# Designing a Minibinder for AIG2-like Protein D

The target is AIG2-like protein D from Arabidopsis thaliana.

Target sequence: MSGTVTMHSVFVYGSLMADDVVRLLLNRIPQTASATLPDFHRFSIKGRVYPAIIPAKSDKVSGKVLFGITDDELNVLDEFEDVEYERENVQVLLTDSSDEKLQTKTYVWAKKDDPDLYGTWDFEEWKQLHMEGFLKMTKEFAEELNLPKSEI

Starting binder sequence: MSRRHRLEIRYYLEQVREILENQGGDPSKLRALMEKYALSPKTLQAMAEEDPEVMEEFFKALQ

Predicted structure:
């Protein structure tokens, strides 16, 4: 069996909504679609510029789905989100496709009762205030991923 | 601490060093930095663990 590749979709709601961030991590920009995730809230996090989501009845999170994510690309995203998030399967509504339901992966904050979560995170505010610094940090992260692992 | 969070801590320290070294340690700029990034006591502690000497100077400038 040659060339079988599992393709994933991932709902993103924070810094990964920025094409420049995704390009730094994946070296391409996947196909995307606008979506909402019901019954979640998108928080700001004290001391971080990126957001977290936690289940919250009757709330919703706007974001987008990245399509055609390979296993290797999913591993990159897992390393980027690291221990702060858990990857979970969720159902989103594709807002440009008459709210068609899609089962997809997303990254949910691991510490459910985290006192550092507050308010509501705003993407346009993040782009204005934090995106430039975040791109610098993301470039450093991506460069570190390409370094050989040192055993000694 | 995640790798991304550690890189963020280093980025905050870089900005602290800039204010201390090149802007006279102006306390209003240090306070503005704390507000911009919502630097909690936990975050300030993580910064101090990464660079104790810079953060000692940071706190002295704020007193």
């Amino acid at each position: 069996m040659s060339g079988t590749v599992t393709m994933h979709s991932v709902f993103v709601y924070g810094s990964l909504m920025a094409d420049d961030v995704v390009r730094l991590l994946l070296n391409r920009i996947p196909q995307t679609a606008s979506a909402t995730l019901p019954d979640f809230h998108r928080f700001s996090i004290k001391g971080r510029v990126y957001p977290a989501i936690i289940p919250a009845k009757s709330d919703k999170v706007s974001g987008k789905v990245l399509f055609g994510i390979t296993d290797d690309e999913l591993n990159v995203l897992d390393e980027f989100e690291d221990v702060e998030y858990e990857r979970e399967n969720v159902q989103v509504l594709l807002t440009d496709s008459s709210d068609e339901k899609l089962q997809t992966k997303t990254y949910v904050w691991a510490k459910k009762d985290d006192p550092d979560l507050y308010g509501t995170w705003d993407f346009e505010e993040w782009k204005q205030l934090h995106m430039e610094g975040f791109l610098k940090m993301t470039k450093e992260f991506a460069e570190e991923l390409n370094l050989p692992k040192s055993e000694i | 601490m995640s790798r991304r969070h550690r890189l963020e801590i280093r980025y905050y320290l870089e900005q602290v060093r800039e204010i201390l070294e090149n802007q006279g340690g102006d306390p209003s700029k240090l306070r503005a930095l704390m507000e911009k990034y919502a630097l909690s006591p936990k975050t300030l502690q993580a910064m101090a663990e990464e660079d104790p000497e810079v953060m000692e100077e940071f706190f002295k400038a704020l007193q």

All structures and binding outcomes described here are computed predictions, not measurements.

## Round 1: Glu14Trp

The starting design serves as the first reference. Its Glu14, in helix 1, has no steady contact with the target and is replaced by tryptophan.

The variant probably ranks lower and is set aside. The new ring only grazes target Lys136, which binder Tyr11 now also touches, while binder Leu7 loses contact with target Glu140. The large side chain appears to find little surface to bury itself against.

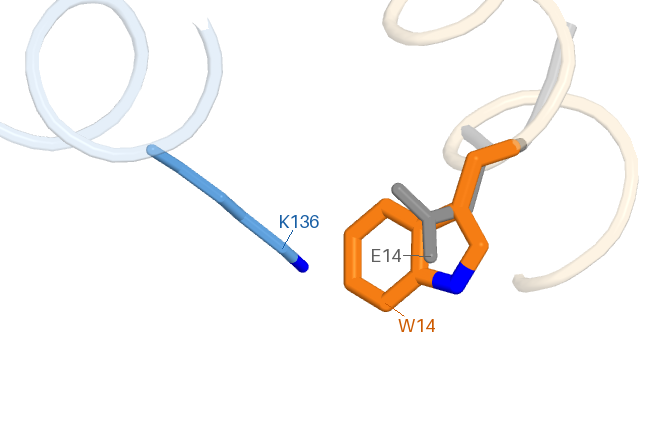
Glu14Trp is shown near target Lys136, with the old side chain gray, the new one orange and the target residue blue. These views use one predicted model apiece and draw its polar contacts as dashes; some don't hold up in repeat predictions, and the text doesn't count them.

## Round 2: Arg3Ile + Leu7Phe

Both replacements lie in helix 1. Arg3 forms a salt bridge with target Glu79, makes a backbone hydrogen bond to target Asp82 and touches target Phe141. Leu7 rests against target Glu140 and Phe141.

The pair is predicted to weaken binding and is dropped. The binder can no longer be placed reliably on the target. Lost charge pairing or added bulk could be responsible, but the two cannot be separated here.

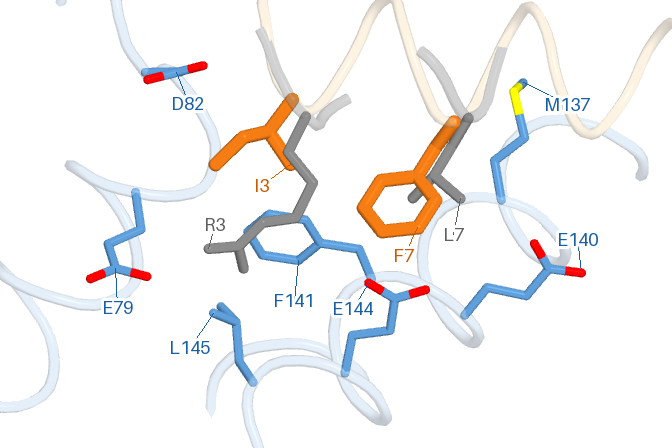
Arg3Ile + Leu7Phe is shown with target Glu79, Asp82, Glu140, Phe141 and their neighbours.

## Round 3: Tyr37Val

Tyr37, in binder helix 2, lies against target Val49 and His130, and its backbone hydrogen-bonds to that of target Gly47.

Valine probably ranks lower, so tyrosine stays. Val37 retains only the Val49 contact. Helix 1 gains salt bridges to target Glu144 and Glu151, and target Met137 trades binder Glu8 and Tyr11 for Arg4. A short, branched side chain likely cannot reach His130 and may unsettle the backbone pairing.

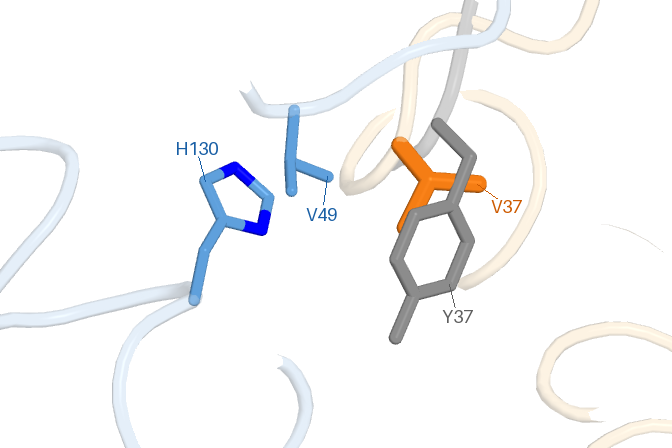
Tyr37Val is shown with target Val49 and His130.

## Round 4: Lys36Tyr + Ser40Glu

Binder Lys36, in helix 2, contacts target His130. Ser40, in the following loop, just brushes target Lys46.

This design ranks far lower, and the reference stands. Its modelled position is too uncertain for contacts to be read, so neither replacement can be singled out as the cause.

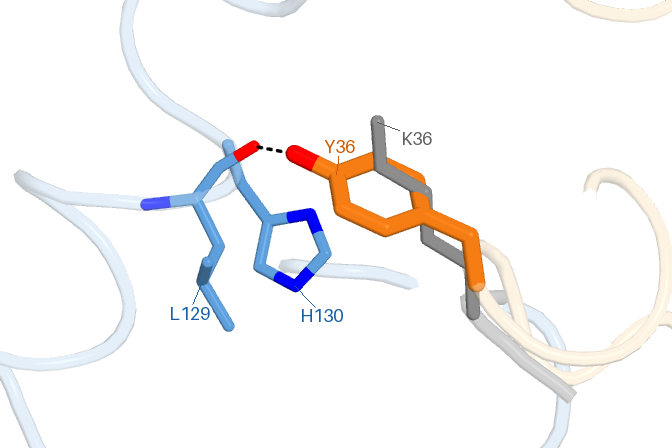
Lys36Tyr is shown with target Leu129 and His130.

## Round 5: Tyr37His + Lys42Arg

Binder Tyr37 engages target Gly47, Val49 and His130. Lys42, in helix 3, forms a salt bridge with target Asp116 and sits near the like charge of target Lys111.

Together the replacements are predicted to weaken binding greatly, and neither is kept. No dependable arrangement of the complex emerges. Preserving a ring at one site and a positive charge at the other is apparently not enough.

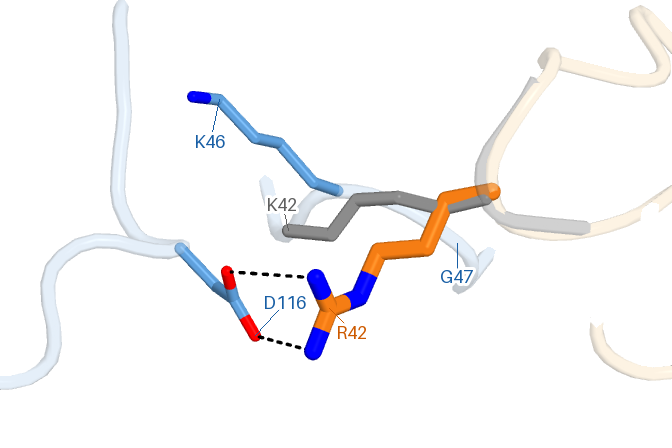
Lys42Arg is shown with target Lys46, Gly47 and Asp116, the old binder overlaid on the new pose.

## Round 6: Tyr11Met + Gln15Lys

In binder helix 1, Tyr11 covers target Gly133 and Met137, whereas Gln15 has no lasting partner.

The ranking is about the same, and the reference is retained. Met11 touches only Gly133, while target Met137 now meets binder Arg4 and Leu7 and parts from Glu8. This repacking may compensate for the missing ring.

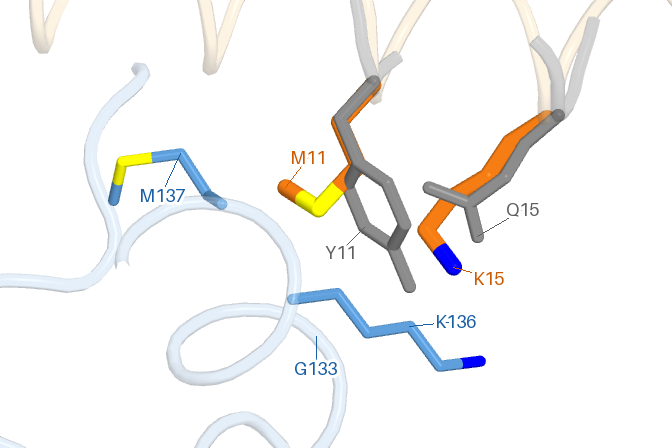
Tyr11Met + Gln15Lys is shown with target Gly133, Lys136 and Met137.

## Round 7: Leu7Tyr

Binder Leu7 sits against Glu140 and Phe141 on a target helix.

With tyrosine here, the design probably ranks lower and is not carried forward. Tyr7 keeps the Phe141 contact and hydrogen-bonds to target Glu144 but leaves Glu140, which now lies close to binder Glu14. Accommodating the ring may bring these negative charges together, offsetting the new bond.

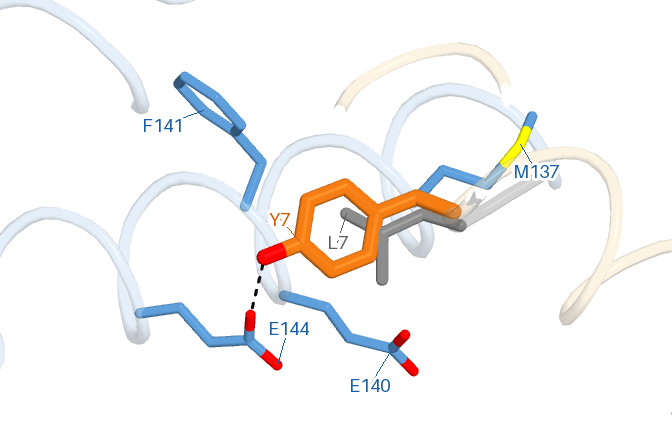
Leu7Tyr is shown with target Met137, Glu140, Phe141 and Glu144.

## Round 8: Tyr37Ser + Ala38Ile

Binder Tyr37 and the adjacent loop residue Ala38 both form main-chain hydrogen bonds with target Gly47. The tyrosine also contacts target Val49 and His130.

The combination is predicted to weaken binding and is discarded. It yields no trustworthy binding geometry. Removing the ring or crowding the loop may disturb the pairing with Gly47.

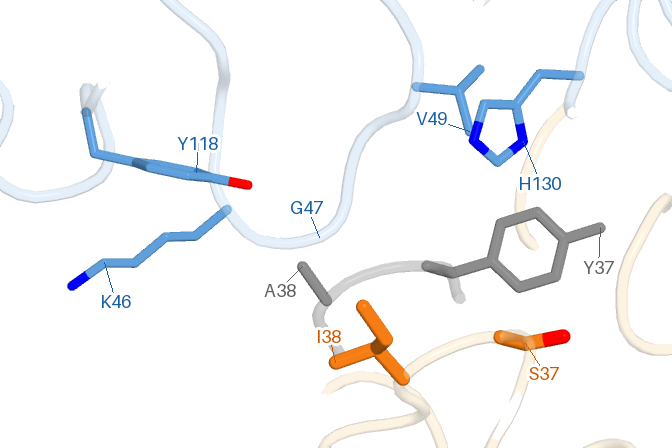
Tyr37Ser + Ala38Ile is shown with target Lys46, Gly47, Val49, Tyr118 and His130.

## Round 9: His5Tyr

His5, in binder helix 1, leans against Arg48 in a target loop and hydrogen-bonds to it.

Tyrosine ranks higher, and this design becomes the reference. Tyr5 still lies against Arg48, without the hydrogen bond. A plausible reason is that its larger, electron-rich ring is a better partner for the positively charged arginine.

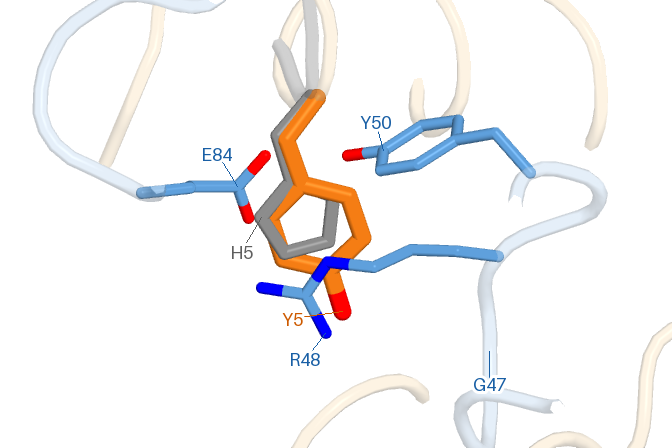
His5Tyr is shown with target Gly47, Arg48, Tyr50 and Glu84.

## Round 10: Arg4Lys

Binder Arg4, in helix 1, nestles among target Tyr50, Phe80 and Phe134 and forms a salt bridge with target Glu81.

The replacement is predicted to strengthen binding and joins Tyr5 in the reference. Lys4 has the same partners, so the contacts do not explain the gain. Its smaller charged tip may fit more easily among the aromatic rings.

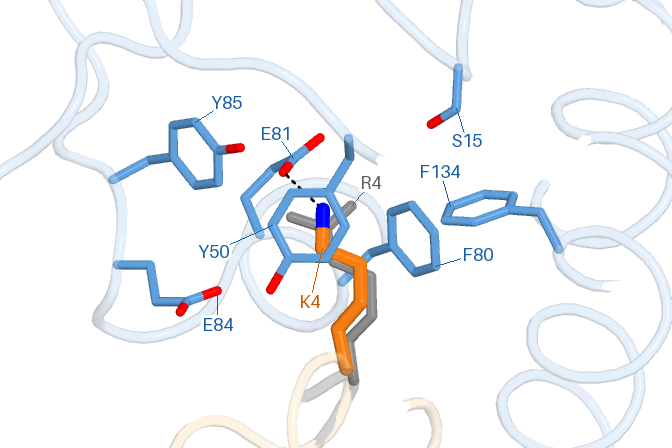
Arg4Lys is shown with target Tyr50, Phe80, Glu81, Phe134 and nearby residues.

## Round 11: Tyr11Gln + Arg17Glu

Binder Tyr11 rests on target Gly133 and Met137. Arg17, farther along helix 1, makes no steady contact.

The variant ranks higher, and both replacements enter the reference. Gln11 hydrogen-bonds to the backbone of Gly133, target Met137 exchanges binder Glu8 for Lys4, and Glu17 finds no partner. Glycine leaves its backbone accessible, which may suit an amide side chain, although the charge reversal at position 17 could also contribute.

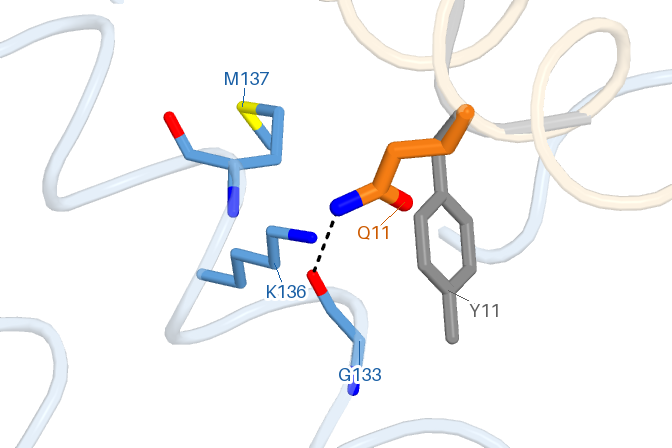
Tyr11Gln is shown with target Gly133, Lys136 and Met137.

## Round 12: Gln45Ala

Gln45 lies in binder helix 3, with no persistent target contact.

Predicted binding is essentially unchanged, so glutamine stays. Ala45 also lacks a partner, though binder Ala38 picks up a contact with target Lys46. Position 45 seems to contribute little to the interface.

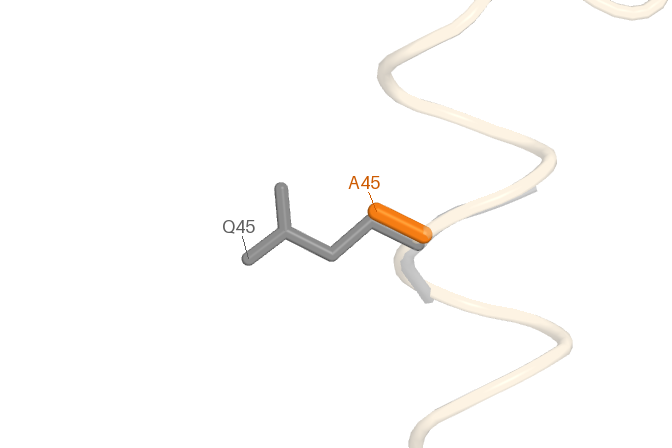
Gln45Ala is shown with no target residue near enough to draw.

## Round 13: Arg3Lys + Leu20Phe

In the current reference, Arg3 makes its backbone hydrogen bond to target Asp82, touches target Phe141 and forms a salt bridge with target Glu144. Leu20, also in helix 1, has no regular partner.

The design ranks about level with the reference and is not adopted. Lys3 keeps the first two interactions but loses the salt bridge, and Phe20 makes no steady contact. The bridge may be dispensable, or offset by new packing of binder Gln11 and Ala38 against target Gly133 and Lys46, respectively.

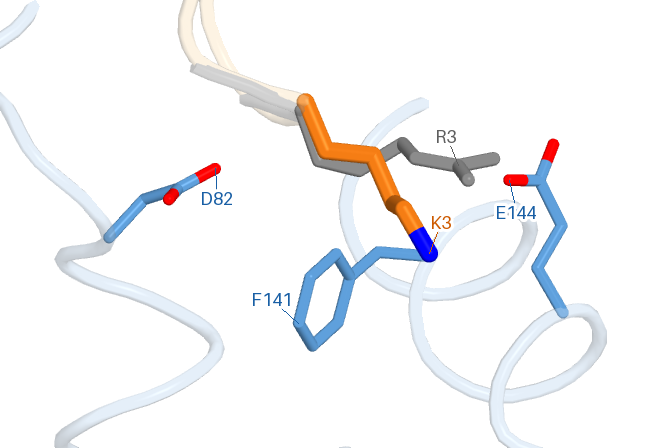
Arg3Lys is shown with target Asp82, Phe141 and Glu144.

## Round 14: Tyr5His

Binder Tyr5, which lies against target Arg48, returns to histidine.

The reversal ranks lower, and tyrosine remains. His5 keeps the contact and regains its hydrogen bond to Arg48. As in round 9, the broader ring appears to be worth more than that bond.

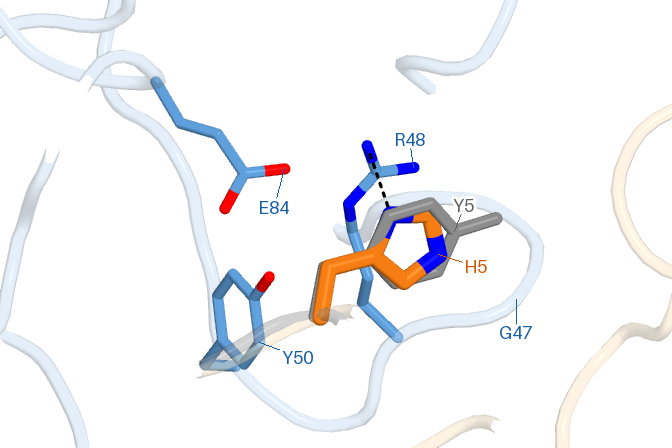
Tyr5His is shown with target Gly47, Arg48, Tyr50 and Glu84.

## Round 15: Leu7Lys

Binder Leu7 now contacts target Met137 and Phe141.

Lysine leaves the ranking much the same, and leucine is kept. Lys7 preserves both contacts, reaches target Glu140 and forms a salt bridge with target Glu144. Its hydrocarbon stem likely stands in for leucine, while the bridge may be offset by binder Arg3 approaching the like charge of target Lys149.

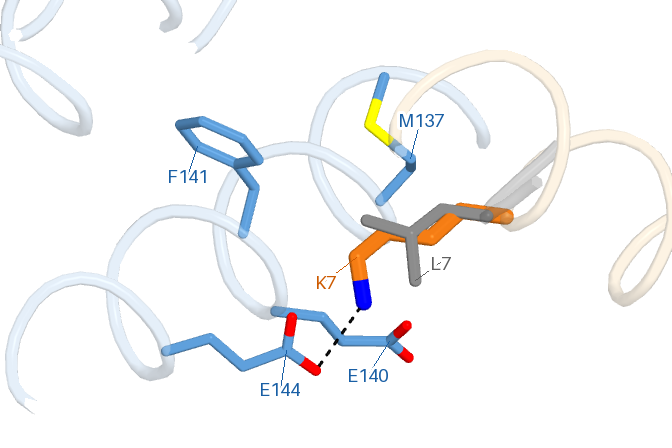
Leu7Lys is shown with target Met137, Glu140, Phe141 and Glu144.

## The final design

The best design comes from round 11 and carries Arg4Lys + His5Tyr + Tyr11Gln + Arg17Glu. It ranks far higher than the start, and its interface is predicted with confidence.

Final binder sequence: MSRKYRLEIRQYLEQVEEILENQGGDPSKLRALMEKYALSPKTLQAMAEEDPEVMEEFFKALQ

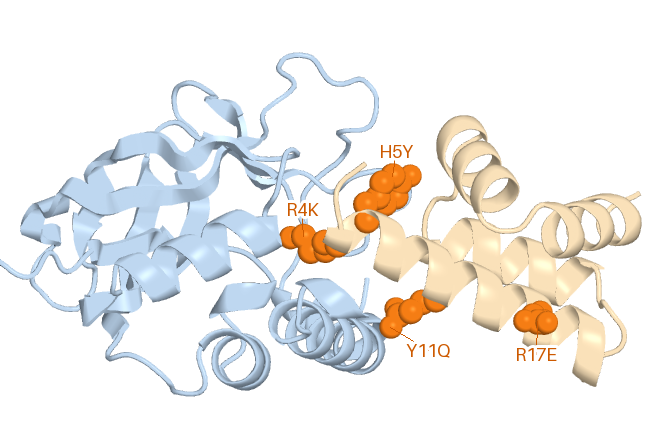
The final complex is shown with the target pale blue, the binder pale orange and the changed side chains as orange spheres.

## What this target wants from a binder

Along binder helix 1, the predictions favor lysine over arginine at position 4, among the target's aromatic rings and beside its Glu81, and tyrosine over histidine at position 5, against target Arg48. Glutamine at position 11 is favored, though tested only with Glu17. Position 3 tolerates either arginine or lysine, and position 7 accepts leucine or lysine but probably not tyrosine. Binder Ser2, Glu8 and Tyr12, never varied, supply modelled hydrogen bonds to target Glu84, Val49 and Gly47, respectively.

In the second contact region, the predictions favor leaving binder positions 36 to 42 intact. Here Lys36 and Tyr37 meet target His130, Tyr37 and the small Ala38 pair with the backbone of target Gly47, and Lys42 forms a salt bridge with target Asp116. Every variant in this stretch ranks lower or probably lower, although only Tyr37 is replaced alone. The changes to avoid are therefore shrinking Tyr37 and, more tentatively, enlarging its neighbours or adding bulky rings at positions 7 and 14.